Designing an antibody against a GIY-YIG domain protein

A lone tryptophan stands out among the tyrosines, lysines and histidines of a mostly helical site on our target, a GIY-YIG domain-containing protein from Candidatus Kuenenbacteria. The sequence may be just one domain of that protein, and the binder is an antibody Fv.

Target: MSYKVYLLKSELDNTYYIGYTGDIENRLEYHNNGKVKYTSKKKPWRLIGYEEYNKENEARWREYTLKHNANEHYKFIKKVAKI

Starting design: VH: EVKLHQSGAELVNPGASVKISCKAPGYFFDSLTTEWVKQRPGHGLEWIGEINPGEGKTNYNEKFKDKATFTADTSSNTAYMQLSSLTSDDSAVYYCAKGINPYWGQGTTVTVSS VL: DIELTQSPSSMYASLGERVTITCKASQDVSSYLNWFQQKPGKSPKTLIYHTNKLADGVPSRFSGSGSGQDYSLIISSLEFEDMGIYYCLQDYSGVMTFGGGTKLELK

Folding the sequences together gives this model.
């Protein structure tokens, strides 16, 4: 029972999307089937990588941090995309 | 260093509207929130709210819910804040920032004439 | 909303002195407290994240501590360039709030 804080990259325009989920396979399919409002316009999306957390609140807070803290945002992208 | 560029100073009449722009580098524009902050002369900093440009998702400080409107244009990597029904209390310097990190704009001074 | 009370509102200090600025929250913010510096005519600059994490490019003489409702920013040895106004910010809730600021002036 784990939660993943994940990084997607748009194949259309190379922009990034950050989210969290308890089911990464299903969630990626949701994005690429156009079922997520924002990400539908930039599909298809490629999963770059993720961090794992045991508790949902930890994953939710990490996602919040990555969307609100530029230093942590940059570090996450570098680590997950291995660049 | 990442630099955010805000639009220039505005001198406006009471009751009018203004739209402030904030341009950021494209590689993190969509996935990192844009924060908007107000600073009146002799007052501290006030968080107005935020927009996630990629999602279009907004979150407003209740004090500014009827005053400010956030939008974003991902094709130009530019976030916008519109201030409506301007009064003298809206005269301030307005900052944009990407998250709570050192990526702040230079500020936009809005002066509402009496 | 969570209120942040900074102390002192202003102070004078000499070069080389240890300076401590405090921020008290109206409720437990669970270490989600940040510190900013603003020099005259300039944009705010982030110093400290999450109580004690130093932002990139910030001198090591700055540090932070605290928990619950009580937080501190410490400058171990004051330098001339440290003059300005310091703000705390909580991001524990979905509505961020700033402290009232602490003006730091050279003796």

Every structure and outcome here is a computational prediction about the interface, and nothing is measured. H: and L: mark the antibody's heavy and light chains, and residues without a prefix belong to the target. Numbering is sequential along each chain and follows no antibody scheme.

The site comprises a helical stretch from W61 to K75, interrupted by loop residue N69, together with strand residues T15 to I18, helical Y38 and loop residue K42. Each mutant is built on the best design so far, called the reference, and compared with it.

1. What does H:L32→W + H:G54→A do in CDR-H1 and CDR-H2? Result: A large predicted loss, so the starting design remains the reference. H:L32 nestles among K67, H68, A70 and H73, while H:G54 only grazes Y38. The mutant yields no reliable binding pose, so its contacts cannot be read. Tryptophan may be too bulky here, but the alanine could also be responsible.

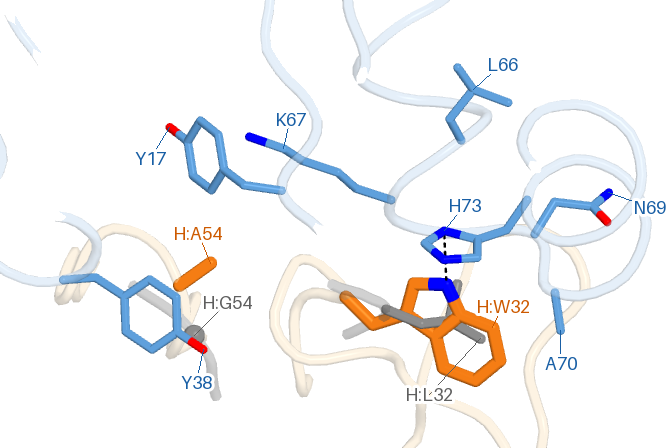
H:L32→W + H:G54→A near K67, A70, H73 and Y38, with old side chains gray, new ones orange and target residues blue. Each close-up shows one of several predicted models, with close polar atoms joined by dashes; the text follows the consensus of the predictions, so the two can differ.

2. How does H:D30→E + L:G94→L, in CDR-H1 and CDR-L3, compare? Result: It comes out behind in the prediction and is dropped. The longer glutamate keeps the aspartate's salt bridge to K42 but loses its contact with T15. Neither residue at L:94 engages the target steadily. Elsewhere, H:N101 loses a hydrogen bond to N69 and its packing against N71. Keeping the charge does not keep the whole interface.

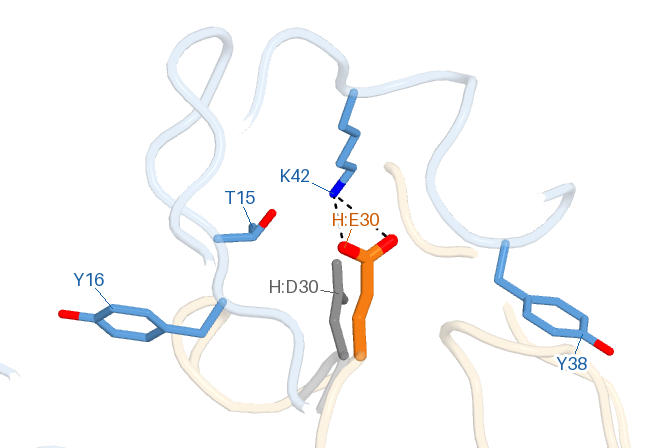
H:D30→E beside T15, Y16 and K42.

3. What happens with H:P102→G in CDR-H3? Result: The mutant outperforms the reference by a wide margin in silico and replaces it. Proline only brushes N71, and glycine only brushes A70. The neighboring H:N101, however, gains backbone-to-backbone hydrogen bonds with H68 and A70, while losing its bond to N69 and its packing against A70. H:S31 also settles against H73, and H:L32 leaves H68. Removing the rigid proline ring probably lets the loop align its backbone with the target's.

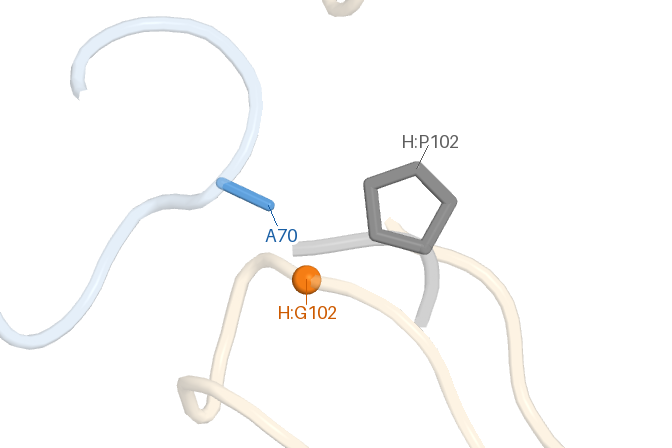
H:P102→G near A70, with the old binder laid onto the new pose.

4. Where does H:N52→L + L:Y32→R, in CDR-H2 and CDR-L1, leave the design? Result: A predicted gain, and both substitutions are carried forward. Leucine rests against K67, which asparagine hardly reaches, plausibly using the lysine's hydrocarbon stem. Arginine keeps the tyrosine's contact with W61 and adds a hydrogen bond to T65. L:Y49 gains contacts with N71 and K75, although hydrogen bonds from H:E55 to Y17 and H:N101 to H68 disappear. Either substitution, or both, could account for the gain.

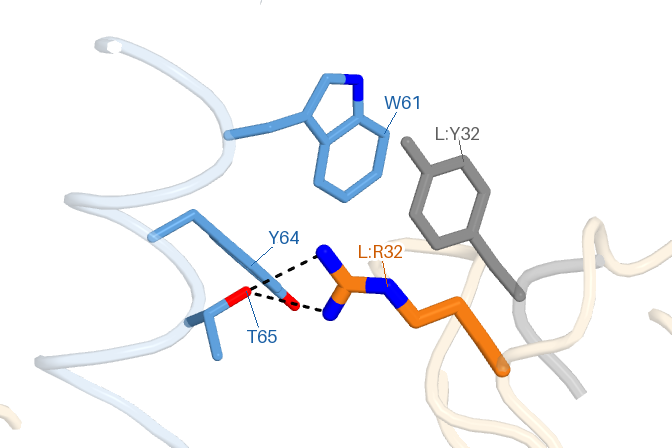
L:Y32→R beside W61, Y64 and T65.

5. What comes of H:D30→S + H:S31→F, side by side in CDR-H1? Result: The pair is expected to hurt badly and is not kept. Serine at H:30 gives up both the K42 salt bridge and the T15 contact. Phenylalanine at H:31 meets Y17, but the original serine's contacts with Y16 and I18 vanish, as does its hydrogen bond to H73. An aromatic contact seems poor compensation for these polar links.

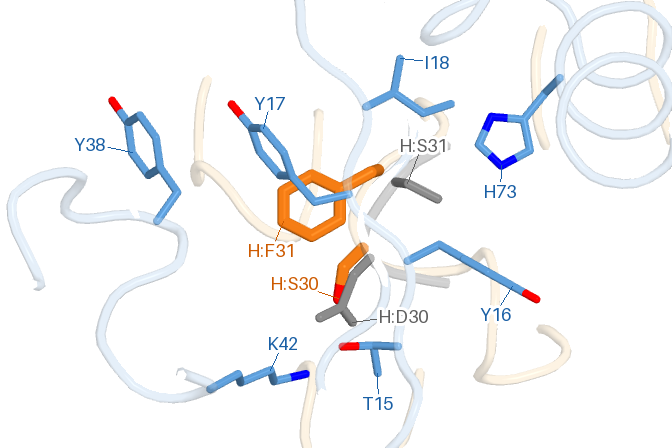
H:D30→S + H:S31→F near Y16, Y17, K42 and H73.

6. What is the effect of L:Y49→T, in the framework? Result: It underperforms in silico, so the tyrosine stays. Its ring lies against N71 and E72, and it forms hydrogen bonds with E72 and K75. Threonine also has a hydroxyl but makes no lasting contact, presumably because it is too short. This single substitution shows that a framework residue can contribute to the modelled interface.

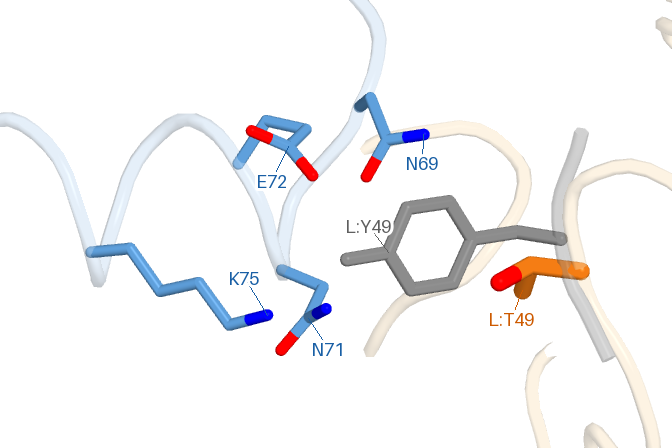
L:Y49→T near N71, E72 and K75.

7. How does H:L32→V + L:Y92→W fare in CDR-H1 and CDR-L3? Result: This mutant comes out behind in the prediction, and the reference stands. Leucine spans H68, A70 and H73, whereas the shorter valine reaches only H73. Tryptophan at L:92 lies against W61 as tyrosine does, but L:R32 loses its hydrogen bond to T65. The cost could arise on either chain.

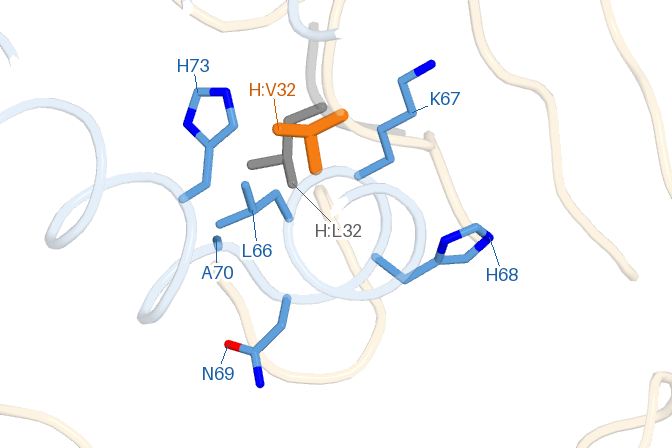
H:L32→V near H68, A70 and H73.

8. What follows from H:L32→E + H:T33→N in CDR-H1? Result: The prediction puts it far behind, and it is discarded. Glutamate keeps leucine's partners, adds K67, and forms hydrogen bonds to H73 and the backbone of H68 and N69. Asparagine retains threonine's bonds to the K67 backbone but loses its packing against H68, and the bond from L:Y49 to K75 also goes. Stripping water from a charged group may cost more than the new bonds repay.

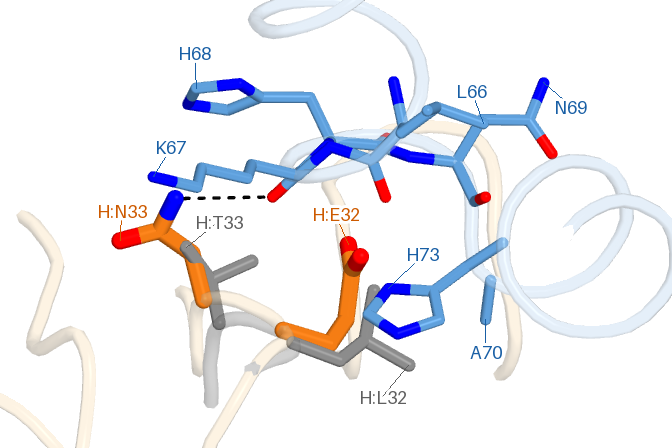
H:L32→E + H:T33→N near K67, H68, N69 and H73.

9. What does L:G94→R do on its own in CDR-L3? Result: The prediction is essentially level, and the reference is unchanged. Glycine has no stable partner on the target, and arginine merely skims Y64. The position appears to lie at the rim of the interface, where a long, charged side chain can remain in water.

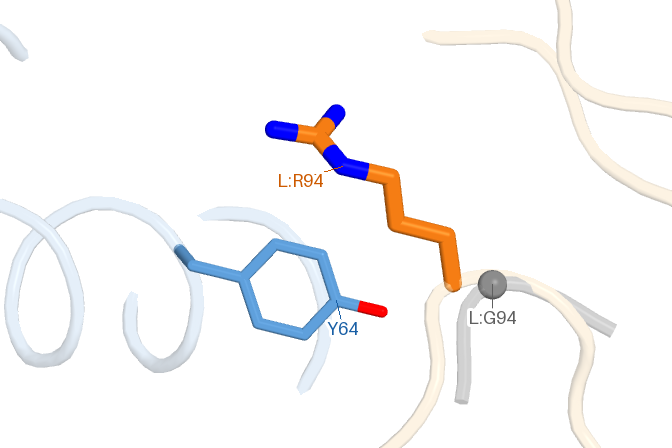
L:G94→R near Y64.

10. How does CDR-H2 respond to H:G54→W + H:E55→V? Result: With a large predicted loss, so neither substitution is kept. Tryptophan lies against Y17 and Y38, where glycine only grazes Y38. Valine keeps the glutamate's contact with Y38 but loses Y17 and the salt bridge to K67. H:L52 also leaves K67, H:L32 leaves H68, and H:S31 leaves Y16. The missing charge, displacement by the large ring, or both may explain the loss.

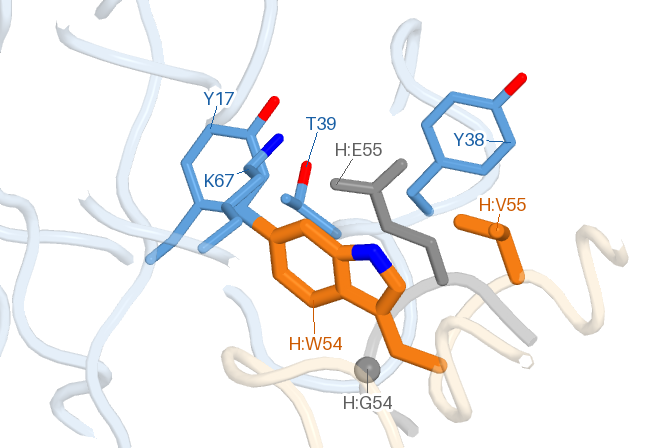
H:G54→W + H:E55→V near Y17, Y38 and K67.

11. What about H:D30→P + L:D91→E, in CDR-H1 and CDR-L3? Result: The combination is expected to hurt and is set aside. Proline forfeits the K42 salt bridge and the T15 contact, only brushing Y16, and H:S31 loses its hold on Y16. At L:91, aspartate skims Y64, and glutamate skims Y64 and H68. The contacts point toward the proline, though the two substitutions are not tested apart.

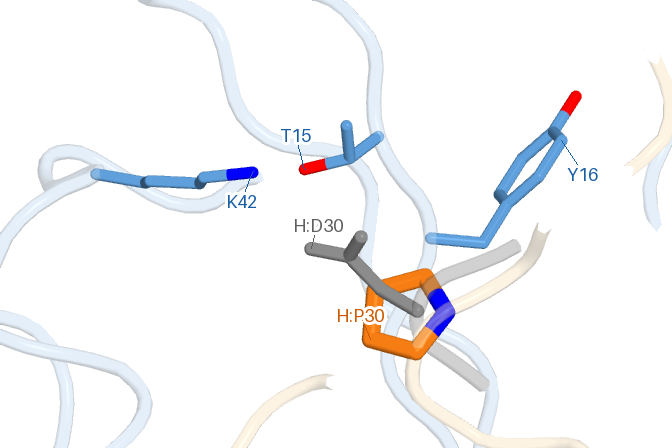
H:D30→P near T15, Y16 and K42.

12. What does H:N101→A + L:G94→R bring to CDR-H3 and CDR-L3? Result: It comes out ahead in the prediction and becomes the reference, with both substitutions. Asparagine has a backbone hydrogen bond with N71, whereas alanine only lightly touches N69, A70 and N71. Arginine again skims Y64, and H:Y27 loses contact with Y16. Because L:G94→R alone is neutral in mutant 9, the alanine probably supplies the gain, though the contacts do not explain how.

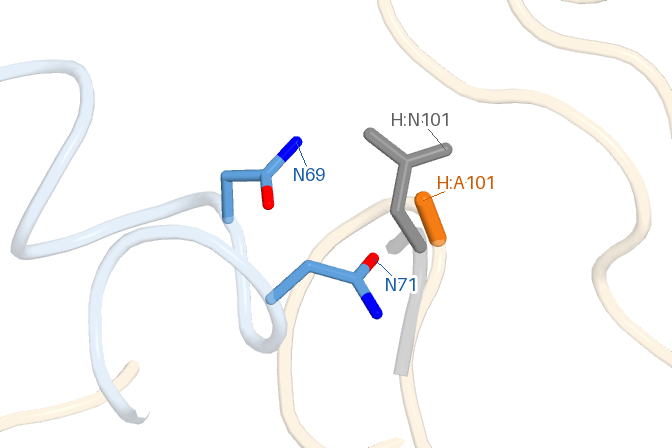
H:N101→A near N69 and N71.

13. How does H:L32→F + H:Y103→F play out in CDR-H1 and CDR-H3? Result: It underperforms heavily in silico and is dropped. Phenylalanine at H:32 keeps A70 and H73 but trades H68 for K67, while either ring at H:103 rests against A70. H:S31 loses Y16 and its hydrogen bond to H73, as H:Y27 picks up both and reaches T15. H:L52 also leaves K67. The larger ring at H:32 may push CDR-H1 out of place.

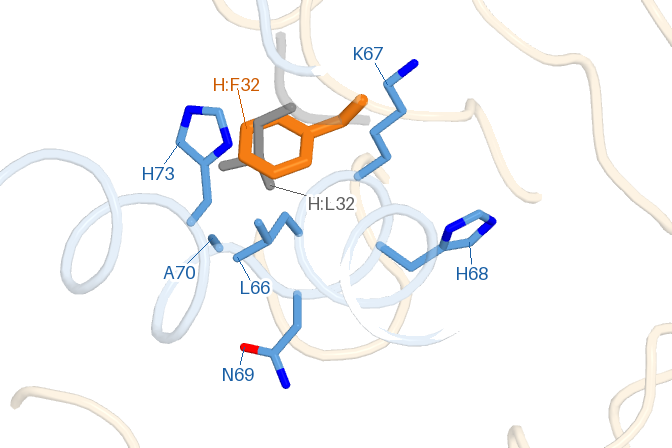
H:L32→F near K67, H68, A70 and H73.

14. What does H:L32→E + L:S93→Q yield in CDR-H1 and CDR-L3? Result: A large predicted loss leaves the reference in place. Glutamate touches more of the target than leucine does, with hydrogen bonds to H73 and the N69 backbone, but H:I100 loses its backbone bond to H68 and H:S31 leaves Y16. At L:93, only a faint contact with Y64 disappears. Together with mutant 8, this suggests that a charge suits H:32 poorly, however extensive its contacts.

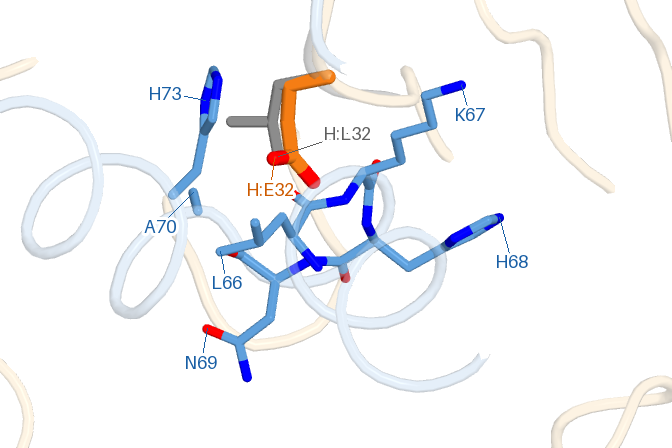
H:L32→E near H68, N69 and H73.

15. Where does H:L52→Y + L:R94→M, in CDR-H2 and CDR-L3, land? Result: It comes out behind in the prediction and is not adopted. Tyrosine lies against K67 just as leucine does, and methionine gives up arginine's slight touch on Y64. Y38 loses H:E55 as a partner and gains H:D30. These small shifts offer no clear explanation.

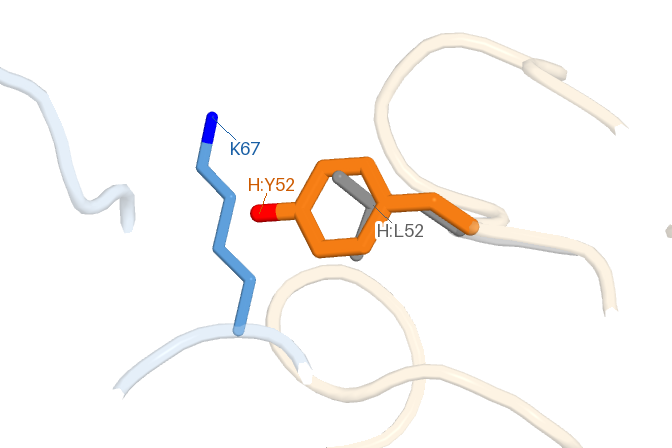
H:L52→Y beside K67.

16. What is the outcome of H:L32→G + L:Y92→R in CDR-H1 and CDR-L3? Result: The pair is expected to hurt substantially, and the reference holds. Leucine's packing against H68, A70 and H73 gives way to faint touches on K67 and H73, although H:F28 gains contact with H73. Tyrosine and arginine at L:92 both only graze W61. The space left by removing the leucine side chain is the likelier cause.

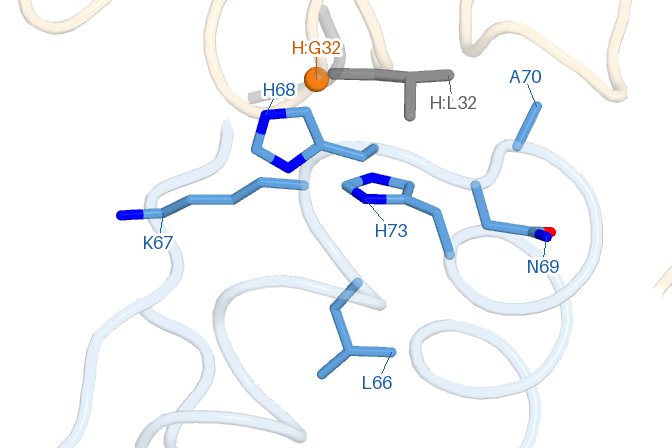
H:L32→G near K67, H68, A70 and H73.

The best design overall is mutant 12, which carries H:N52→L + H:N101→A + H:P102→G + L:Y32→R + L:G94→R. It comes out far ahead of the starting design in the prediction, and its interface is modelled with confidence.

Final design: VH: EVKLHQSGAELVNPGASVKISCKAPGYFFDSLTTEWVKQRPGHGLEWIGEILPGEGKTNYNEKFKDKATFTADTSSNTAYMQLSSLTSDDSAVYYCAKGIAGYWGQGTTVTVSS VL: DIELTQSPSSMYASLGERVTITCKASQDVSSRLNWFQQKPGKSPKTLIYHTNKLADGVPSRFSGSGSGQDYSLIISSLEFEDMGIYYCLQDYSRVMTFGGGTKLELK

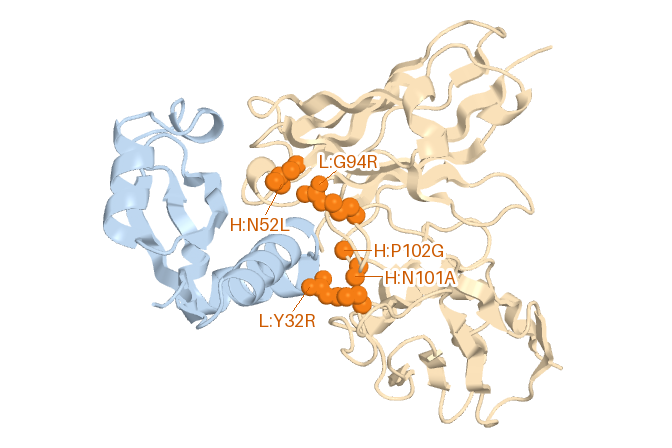
The whole final complex, with the target pale blue, the binder pale orange and side chains that differ from the start shown as orange spheres.

What does this target want? The predictions favor a binder that pairs its backbone with K67 and H68, through H:T33 and H:I100, and fits a medium-sized hydrophobic side chain against H68, A70 and H73. Every mutant replacing H:L32 falls behind, although each also carries a second substitution. In CDR-H3, the predictions favor small residues: glycine at H:102 and probably alanine at H:101.

Around that center, the favored design meets K42 and K67 with acidic H:D30 and H:E55, and places H:L52 against K67. Small, polar H:S31 forms a hydrogen bond with H73, and H:E50 does so with H68. On the light chain, L:R32 reaches W61 and T65, L:Y49 offers a ring and hydroxyl to the N71, E72 and K75 patch, and L:K53 forms a salt bridge with E72.

The predictions argue against proline at H:102 and a short threonine at L:49. Less firmly, since these substitutions come in pairs, they also discourage enlarging, shrinking or charging H:32, and giving up the salt bridges in exchange for aromatic contacts.